# A nanobody against a Pasteurellaceae competence regulator

Let's begin with the surface our nanobody covers. The target is a competence regulator from Pasteurellaceae, and the site is a patch of strands and loops where aromatic rings and methionines lie among charged side chains. Every structure and binding outcome here is computed, and none has been measured.

Here is the target: MADTEFVRFLLDQLSSISGLRSKKMFGEHCLFYSDKIVAIISKDYRIFVKSNSETLPFFLAENAEQFSYFAKGKVQKMHYWSVPELAIEEADELIKWIRLGLQAV

And here is the starting nanobody: EVQLVESGGGVVQPGRSLRLSCAASGFTLSDYMMSWVRQAPGKGLEWIGDIFVDGDTYYNPSLKSLVTISRDDSTNTLYLQMNSLRAEDTAIYYCAKHSGLFGPTYDLWGKGTLVTVSS

Predicted structure:
Amino acid sequence: MADTEFVRFLLDQLSSISGLRSKKMFGEHCLFYSDKIVAIISKDYRIFVKSNSETLPFFLAENAEQFSYFAKGKVQKMHYWSVPELAIEEADELIKWIRLGLQAV
Amino acid sequence: EVQLVESGGGVVQPGRSLRLSCAASGFTLSDYMMSWVRQAPGKGLEWIGDIFVDGDTYYNPSLKSLVTISRDDSTNTLYLQMNSLRAEDTAIYYCAKHSGLFGPTYDLWGKGTLVTVSS
Repeated sequence: MADTEFVRFLLDQLSSISGLRSKKMFGEHCLFYSDKIVAIISKDYRIFVKSNSETLPFFLAENAEQFSYFAKGKVQKMHYWSVPELAIEEADELIKWIRLGLQAV
Repeated sequence: EVQLVESGGGVVQPGRSLRLSCAASGFTLSDYMMSWVRQAPGKGLEWIGDIFVDGDTYYNPSLKSLVTISRDDSTNTLYLQMNSLRAEDTAIYYCAKHSGLFGPTYDLWGKGTLVTVSS
């Protein structure tokens, strides 16, 4: 699946959350609500949702993977955590995880 | 006309603080990861830190306690706060826009602003 088709699929799944939009940033896509980023959509068809101190336990309970990037020879870990793969294909489940991102912004 | 313009450099005494500004025009700063980078005389480029689109910051570990990166979205301006300046902080300071989500590839640089730390 091309990354553009994946983003379109995700937005269709999330259609009940009005005001979500995507923007391509550096070969990846991000989901925005208003002017706030709530998720990173990776090229390998994964979704990483923004966390805060209140929402983090939900991600840890699922053994979520923390999003990271490389700078100055070191891995920098971001406050974004993976959504379970099975949840991505079920709109009701995906919405729950994205709403945690909305809570964290 | 897309550009970055740094300002706020100059001669400062050791131990003092200095805030540099980077005014962006032609694009929205908060849509991109932005970086501060410096080059001391006769040295290569040294990464200072990044600010991600959500406002989270990431720093060179050797500088982390001395610098703070911030962004004012209402004025489209990036800042670098430097504290307890030392002679080795003498450098040209640049802001740069990333072309990719991550990594060292920059597609837009400012002209630089010179900071000289001297008594």

Residues are numbered sequentially along each chain, without an antibody numbering scheme. All three of the binder's recognition loops, CDR1, CDR2 and CDR3, touch the target, as does part of its framework. Each change is made to the best design so far, which we'll call the current lead.

## CDR3 beside target F26

We start with G100M, in the binder's CDR3, where the glycine only grazes target F26. If the binder is given this methionine, it is predicted to bind the target worse. The model cannot place the variant with confidence, so we have no new contacts to read. Glycine may allow a backbone shape, or a close approach, that methionine does not.

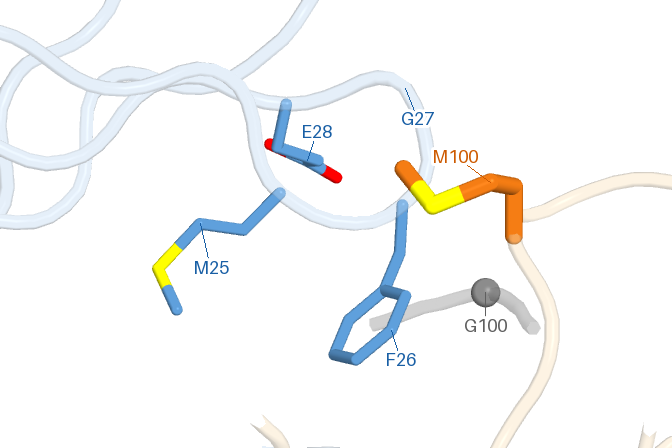
G100M, laid onto the earlier design's pose near target M25, F26 and E28, with the old side chain gray, the new one orange and target residues blue. Dashes in these pictures mark polar contacts in a single prediction; the discussion ignores those that don't recur across predictions.

Next door, S99V replaces a binder serine that also just brushes target F26. For this variant, predicted affinity falls relative to the current lead. No reliable arrangement of the complex emerges. Valine removes a hydroxyl and branches close to the backbone, and either could disturb the loop.

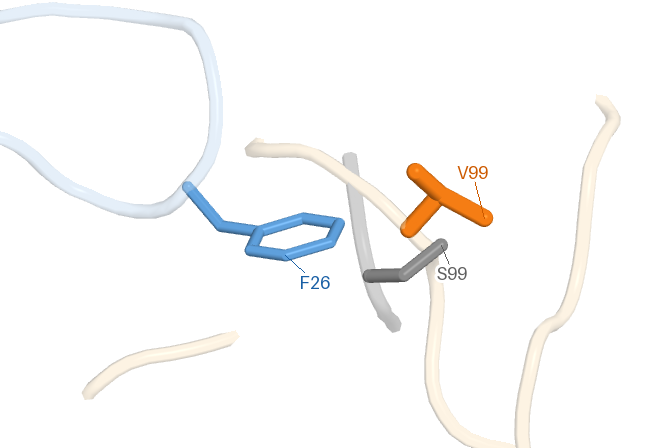
S99V in the binder, with target F26.

## CDR2 against target Y69 and M78

Y58L puts leucine in place of a CDR2 tyrosine that rests against target Y69 and M78. For the binder carrying it, the modelled association is disfavored relative to the current lead. Its position on the target is uncertain. Leucine is hydrophobic too, so I infer that this spot asks for something more specific, perhaps tyrosine's flat ring.

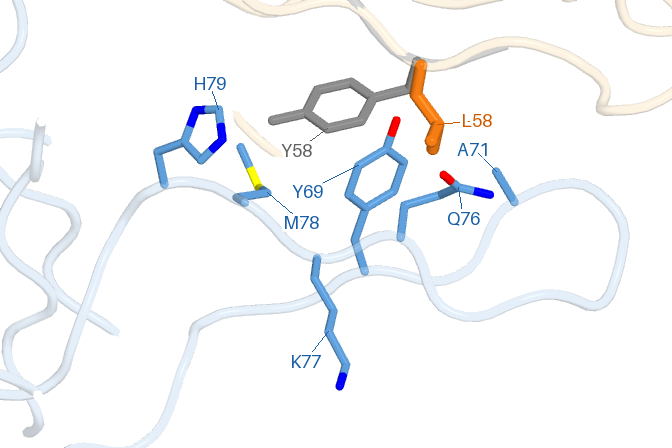
Y58L, laid onto the earlier design's pose near target Y69, A71 and M78.

## CDR1 along target K23, M25 and F26

In CDR1, binder Y32 lies against target F26, and Y32W gives it a larger ring system. Put simply, the change is predicted to make this binder stick less tightly. We get no trustworthy picture of the new contacts, but tryptophan may be too bulky for the space.

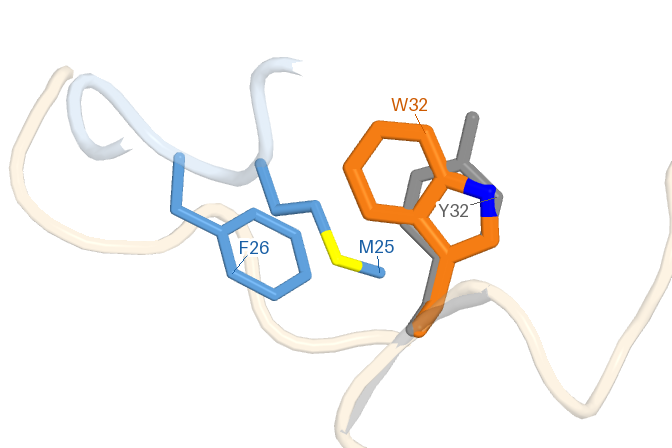
Y32W, laid onto the earlier design's pose beside target M25 and F26.

Y32T exchanges that same tyrosine, the partner of target F26, for a small polar residue. Modelled with the target, this variant is seemingly a weaker binder. It settles into no convincing pose. Threonine probably lacks the reach and broad face of the ring it replaces.

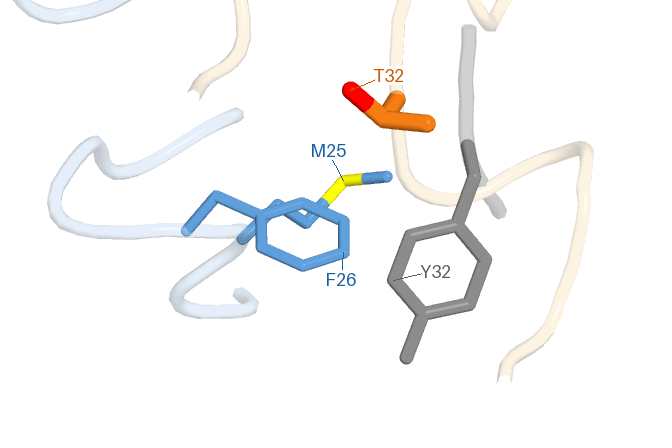
Y32T in the binder, with target M25 and F26.

Y32D puts a negative charge where the tyrosine meets target F26. Given this aspartate, the binder is expected to bind worse, and again its placement is unresolved. A carboxylate is generally a poor partner for a phenyl ring's face. Since larger, smaller and charged replacements all lose ground, tyrosine's particular size and shape seem to matter.

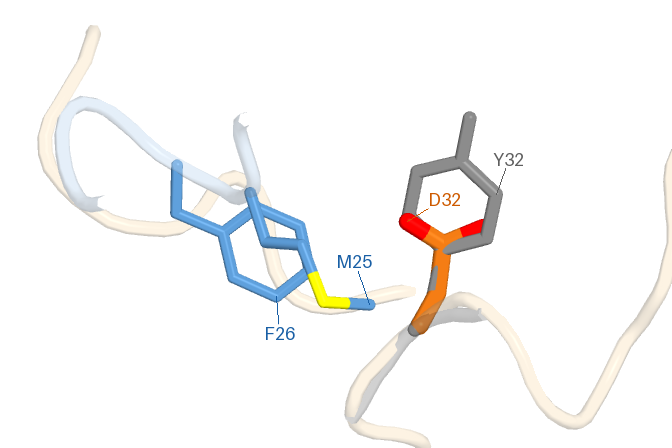
Y32D, laid onto the earlier design's pose beside target M25 and F26.

One residue earlier, binder D31 leans on target K23 and forms a salt bridge with it. D31E lengthens the side chain by one carbon. For this variant, computed affinity stays about level with the current lead. The glutamate keeps the salt bridge without the packing, which suggests that charge matters more here than exact length. We continue with the starting design.

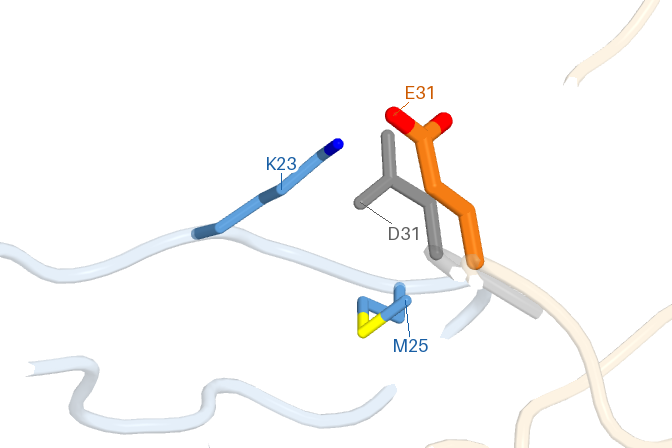
D31E in the binder, with target K23 and M25.

## The base of CDR3

Now consider H98R, which replaces a binder histidine that has no steady contact with the target. For the binder carrying it, the predicted association is strongly favored over the current lead.

The arginine lies against target Y69 and hydrogen bonds to the backbone of target F70. Elsewhere, binder L101 gains contact with target F67, while binder F102 loses contact with target M78. Arginine plausibly spans a gap that histidine cannot, offering both a surface for the aromatic ring and hydrogen bond donors for the backbone. This design becomes the current lead, and we carry R98 forward.

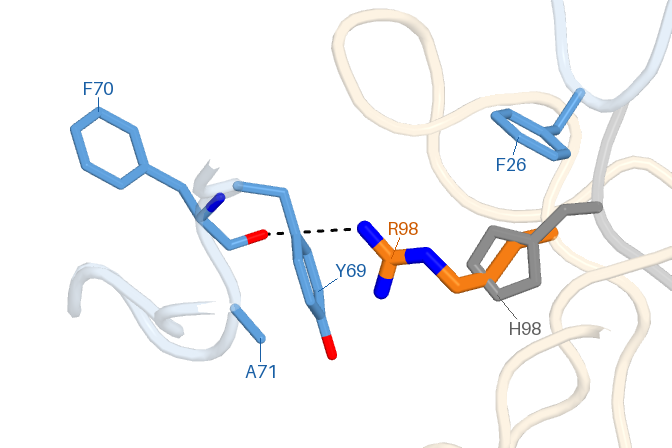
H98R in the binder, with target F26, Y69, F70 and A71.

## CDR1 facing target K23

In this lead, binder D31 pairs with target K23 and touches target M25. D31L swaps the acid for a hydrophobic side chain. In short, the model has this binder sticking less tightly. Leucine keeps the M25 contact but cannot form the salt bridge, so nonpolar packing apparently does not make up for the lost charge pair.

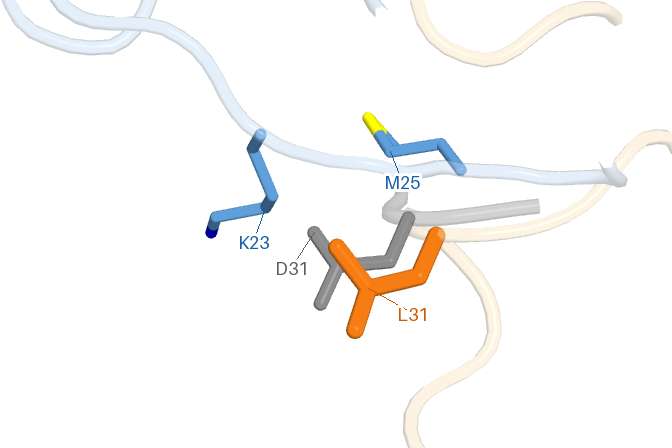
D31L in the binder, with target K23 and M25.

## CDR2 and CDR3 around the target's aromatic residues

Y58W enlarges the binder ring that sits on target Y69 and M78. Modelled in complex with the target, this variant appears to be a far weaker binder, and its pose is too uncertain to interpret. With both leucine and tryptophan disfavored, albeit in different leads, the likely requirement is a close fit to tyrosine's shape, possibly including its hydroxyl.

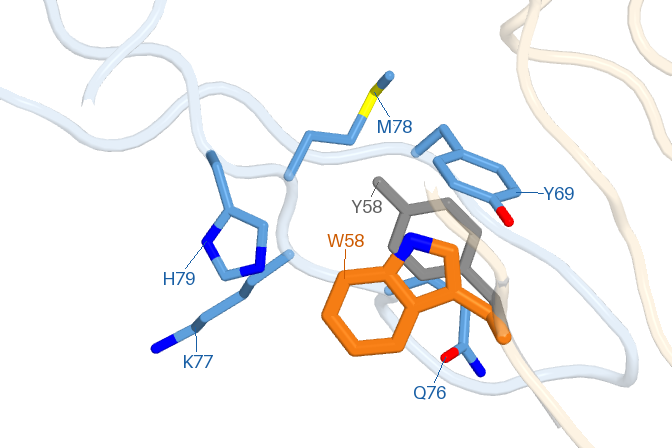
Y58W in the binder, with target Y69, Q76, K77, M78 and H79.

R98Q puts glutamine in place of the binder arginine that reaches target Y69 and the F70 backbone. If the binder is given this change, it is predicted to bind far worse. No dependable complex results. Glutamine can donate hydrogen bonds, but like histidine it is shorter than arginine, so reach, and perhaps a steady positive charge, may be what counts.

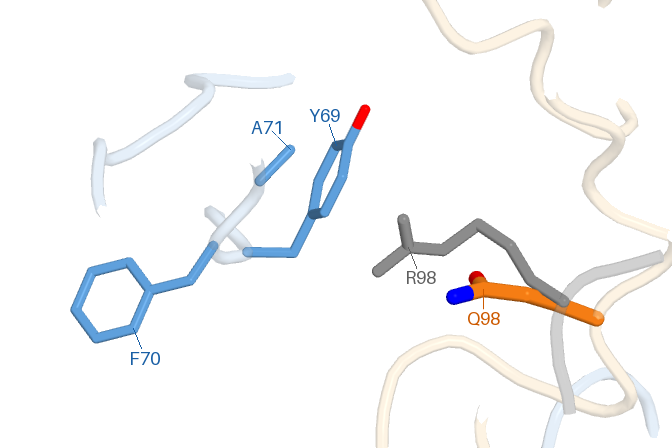
R98Q, laid onto the earlier design's pose near target Y69, F70 and A71.

Binder L101 nestles among target F26, F67 and Y69, and L101S makes it small and polar. For this variant, predicted affinity falls steeply relative to the current lead. The model finds no clear way to seat it. Serine would presumably leave those rings poorly covered and put a hydroxyl in largely nonpolar surroundings.

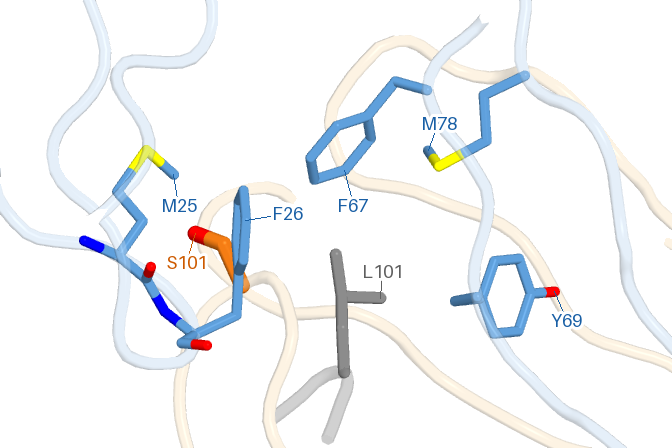
L101S, laid onto the earlier design's pose among target F26, F67, Y69 and M78.

Over in CDR2, binder F52 touches target F26, I37, I40, M78 and Y80. F52E replaces its ring with an acidic side chain. For the binder carrying it, the computed association is heavily disfavored relative to the current lead. We cannot say where the glutamate ends up, but burying a charge in this hydrophobic patch would probably be costly, on top of losing the ring's packing.

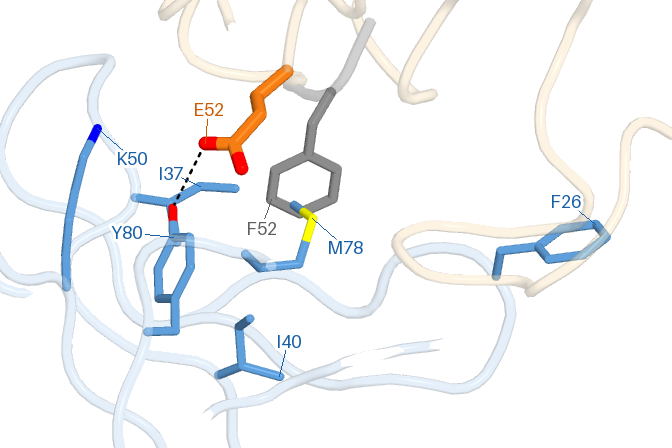
F52E in the binder, with target F26, I37, I40, K50, M78 and Y80.

Y59T shrinks a CDR2 tyrosine that makes no lasting contact with the target. Put simply, the binder is expected to stick about as it did before. Threonine makes no lasting contact either, which may be why this position tolerates a change when its neighbor, binder Y58, does not. The current lead keeps Y59.

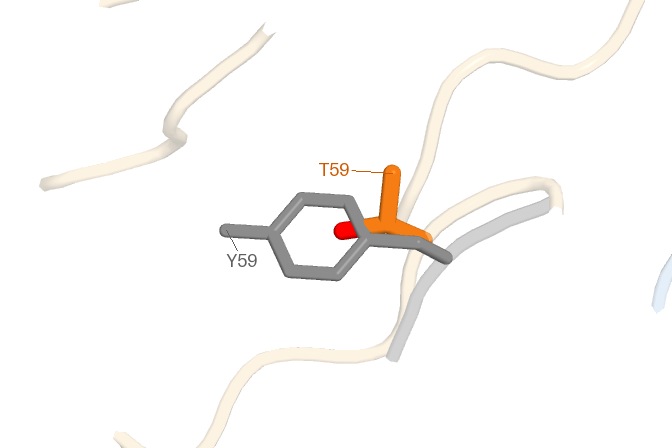
Y59T in the binder, with no target residue close enough to be drawn.

L101F brings an aromatic ring to the binder position that touches target F26, F67 and Y69. Modelled with the target, the variant is seemingly no different as a binder. Phenylalanine keeps those partners and adds target E28 and M78, but binder F102 loses its contact with target F67. The gains and the loss may cancel. Taken with the serine result, this suggests a need for hydrophobic bulk, with some freedom in shape. We keep L101.

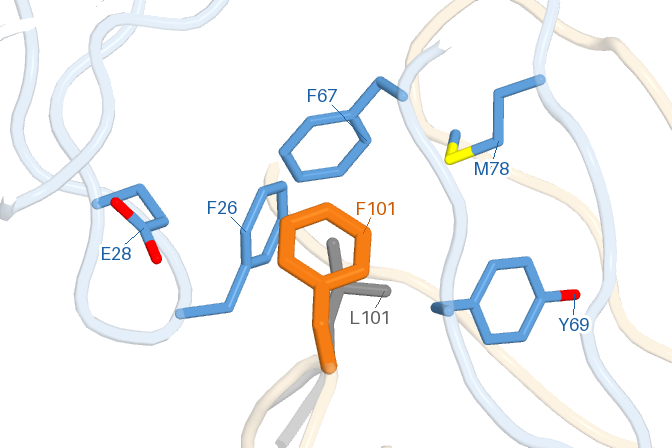
L101F in the binder, with target F26, E28, F67, Y69 and M78.

## The CDR1 side of the interface

D31K reverses the charge of the binder aspartate that bridges to target K23 and rests on target M25. Given this lysine, the binder is predicted to bind far worse. The M25 contact survives, but a positive charge now sits close to K23. Electrostatics would explain the whole series: another acid is tolerated, a neutral residue costs something, and a like charge costs a great deal.

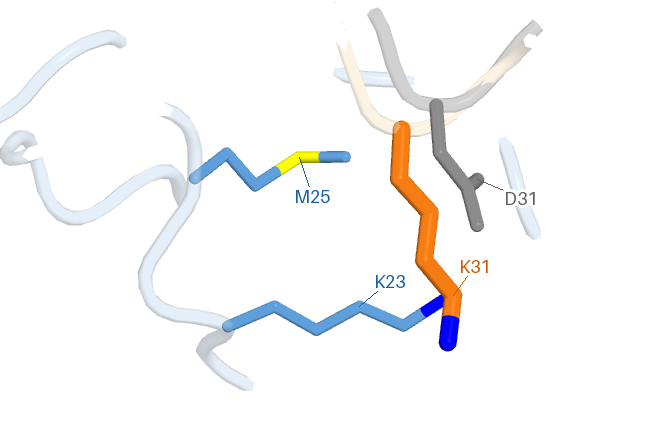
D31K in the binder, with target K23 and M25.

L29F puts a larger, aromatic side chain in place of a CDR1 leucine that has no steady target contact. For this variant, predicted affinity rises sharply relative to the current lead. The phenylalanine has no steady target contact either, though binder Y32 picks up packing against target F26, a contact also seen in the starting design. The contacts alone do not explain so large a gain. One possibility is that F29 supports the loop from within. This design becomes the current lead.

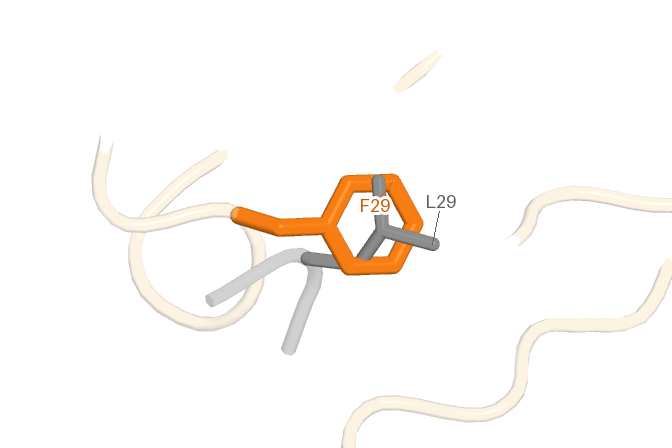
L29F in the binder, with no target residue close enough to be drawn.

## The whole interface

The best design overall carries H98R and L29F, and it is predicted to bind far better than the starting nanobody, with a confidently modelled interface.

Here is its sequence: EVQLVESGGGVVQPGRSLRLSCAASGFTFSDYMMSWVRQAPGKGLEWIGDIFVDGDTYYNPSLKSLVTISRDDSTNTLYLQMNSLRAEDTAIYYCAKRSGLFGPTYDLWGKGTLVTVSS

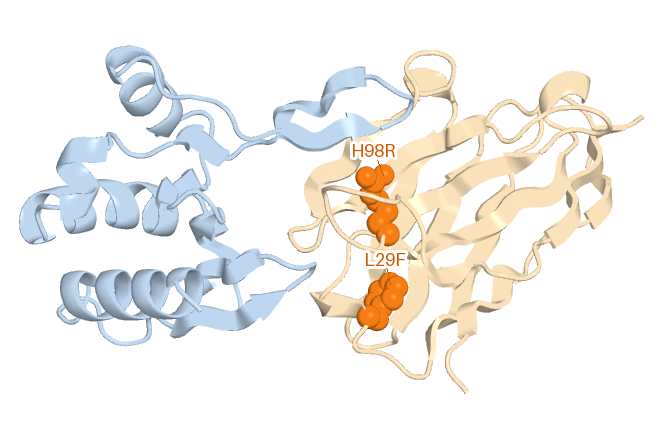
The whole final complex, with the target pale blue, the binder pale orange and the side chains changed by L29F and H98R as orange spheres.

So what does this target want from a binder? The predictions favor hydrophobic cover for its aromatic and methionine-rich surface: phenylalanine at binder position 52, leucine or phenylalanine at 101, and tyrosines at 32 and 58. They favor arginine at 98, reaching target Y69 and the F70 backbone, and an acid at 31, facing target K23. They also favor phenylalanine at 29, whose benefit appears to be indirect.

Other contacts stand in the model, though no change tests them. Binder D50 hydrogen bonds to target Y69, binder D54 engages target K50 and Y80, and binder D56 hydrogen bonds to target H79. Binder M33, W47, V53, N60 and F102 add packing.

The predictions argue against putting an acid at binder position 52, serine at 101, glutamine at 98, or leucine or especially lysine at 31. They also caution against adding bulk for its own sake, since tryptophan at 32 or 58, valine at 99 and methionine at 100 all lose ground. What they favor is hydrophobic side chains that fit the space, with charged ones placed where they can reach a suitable partner.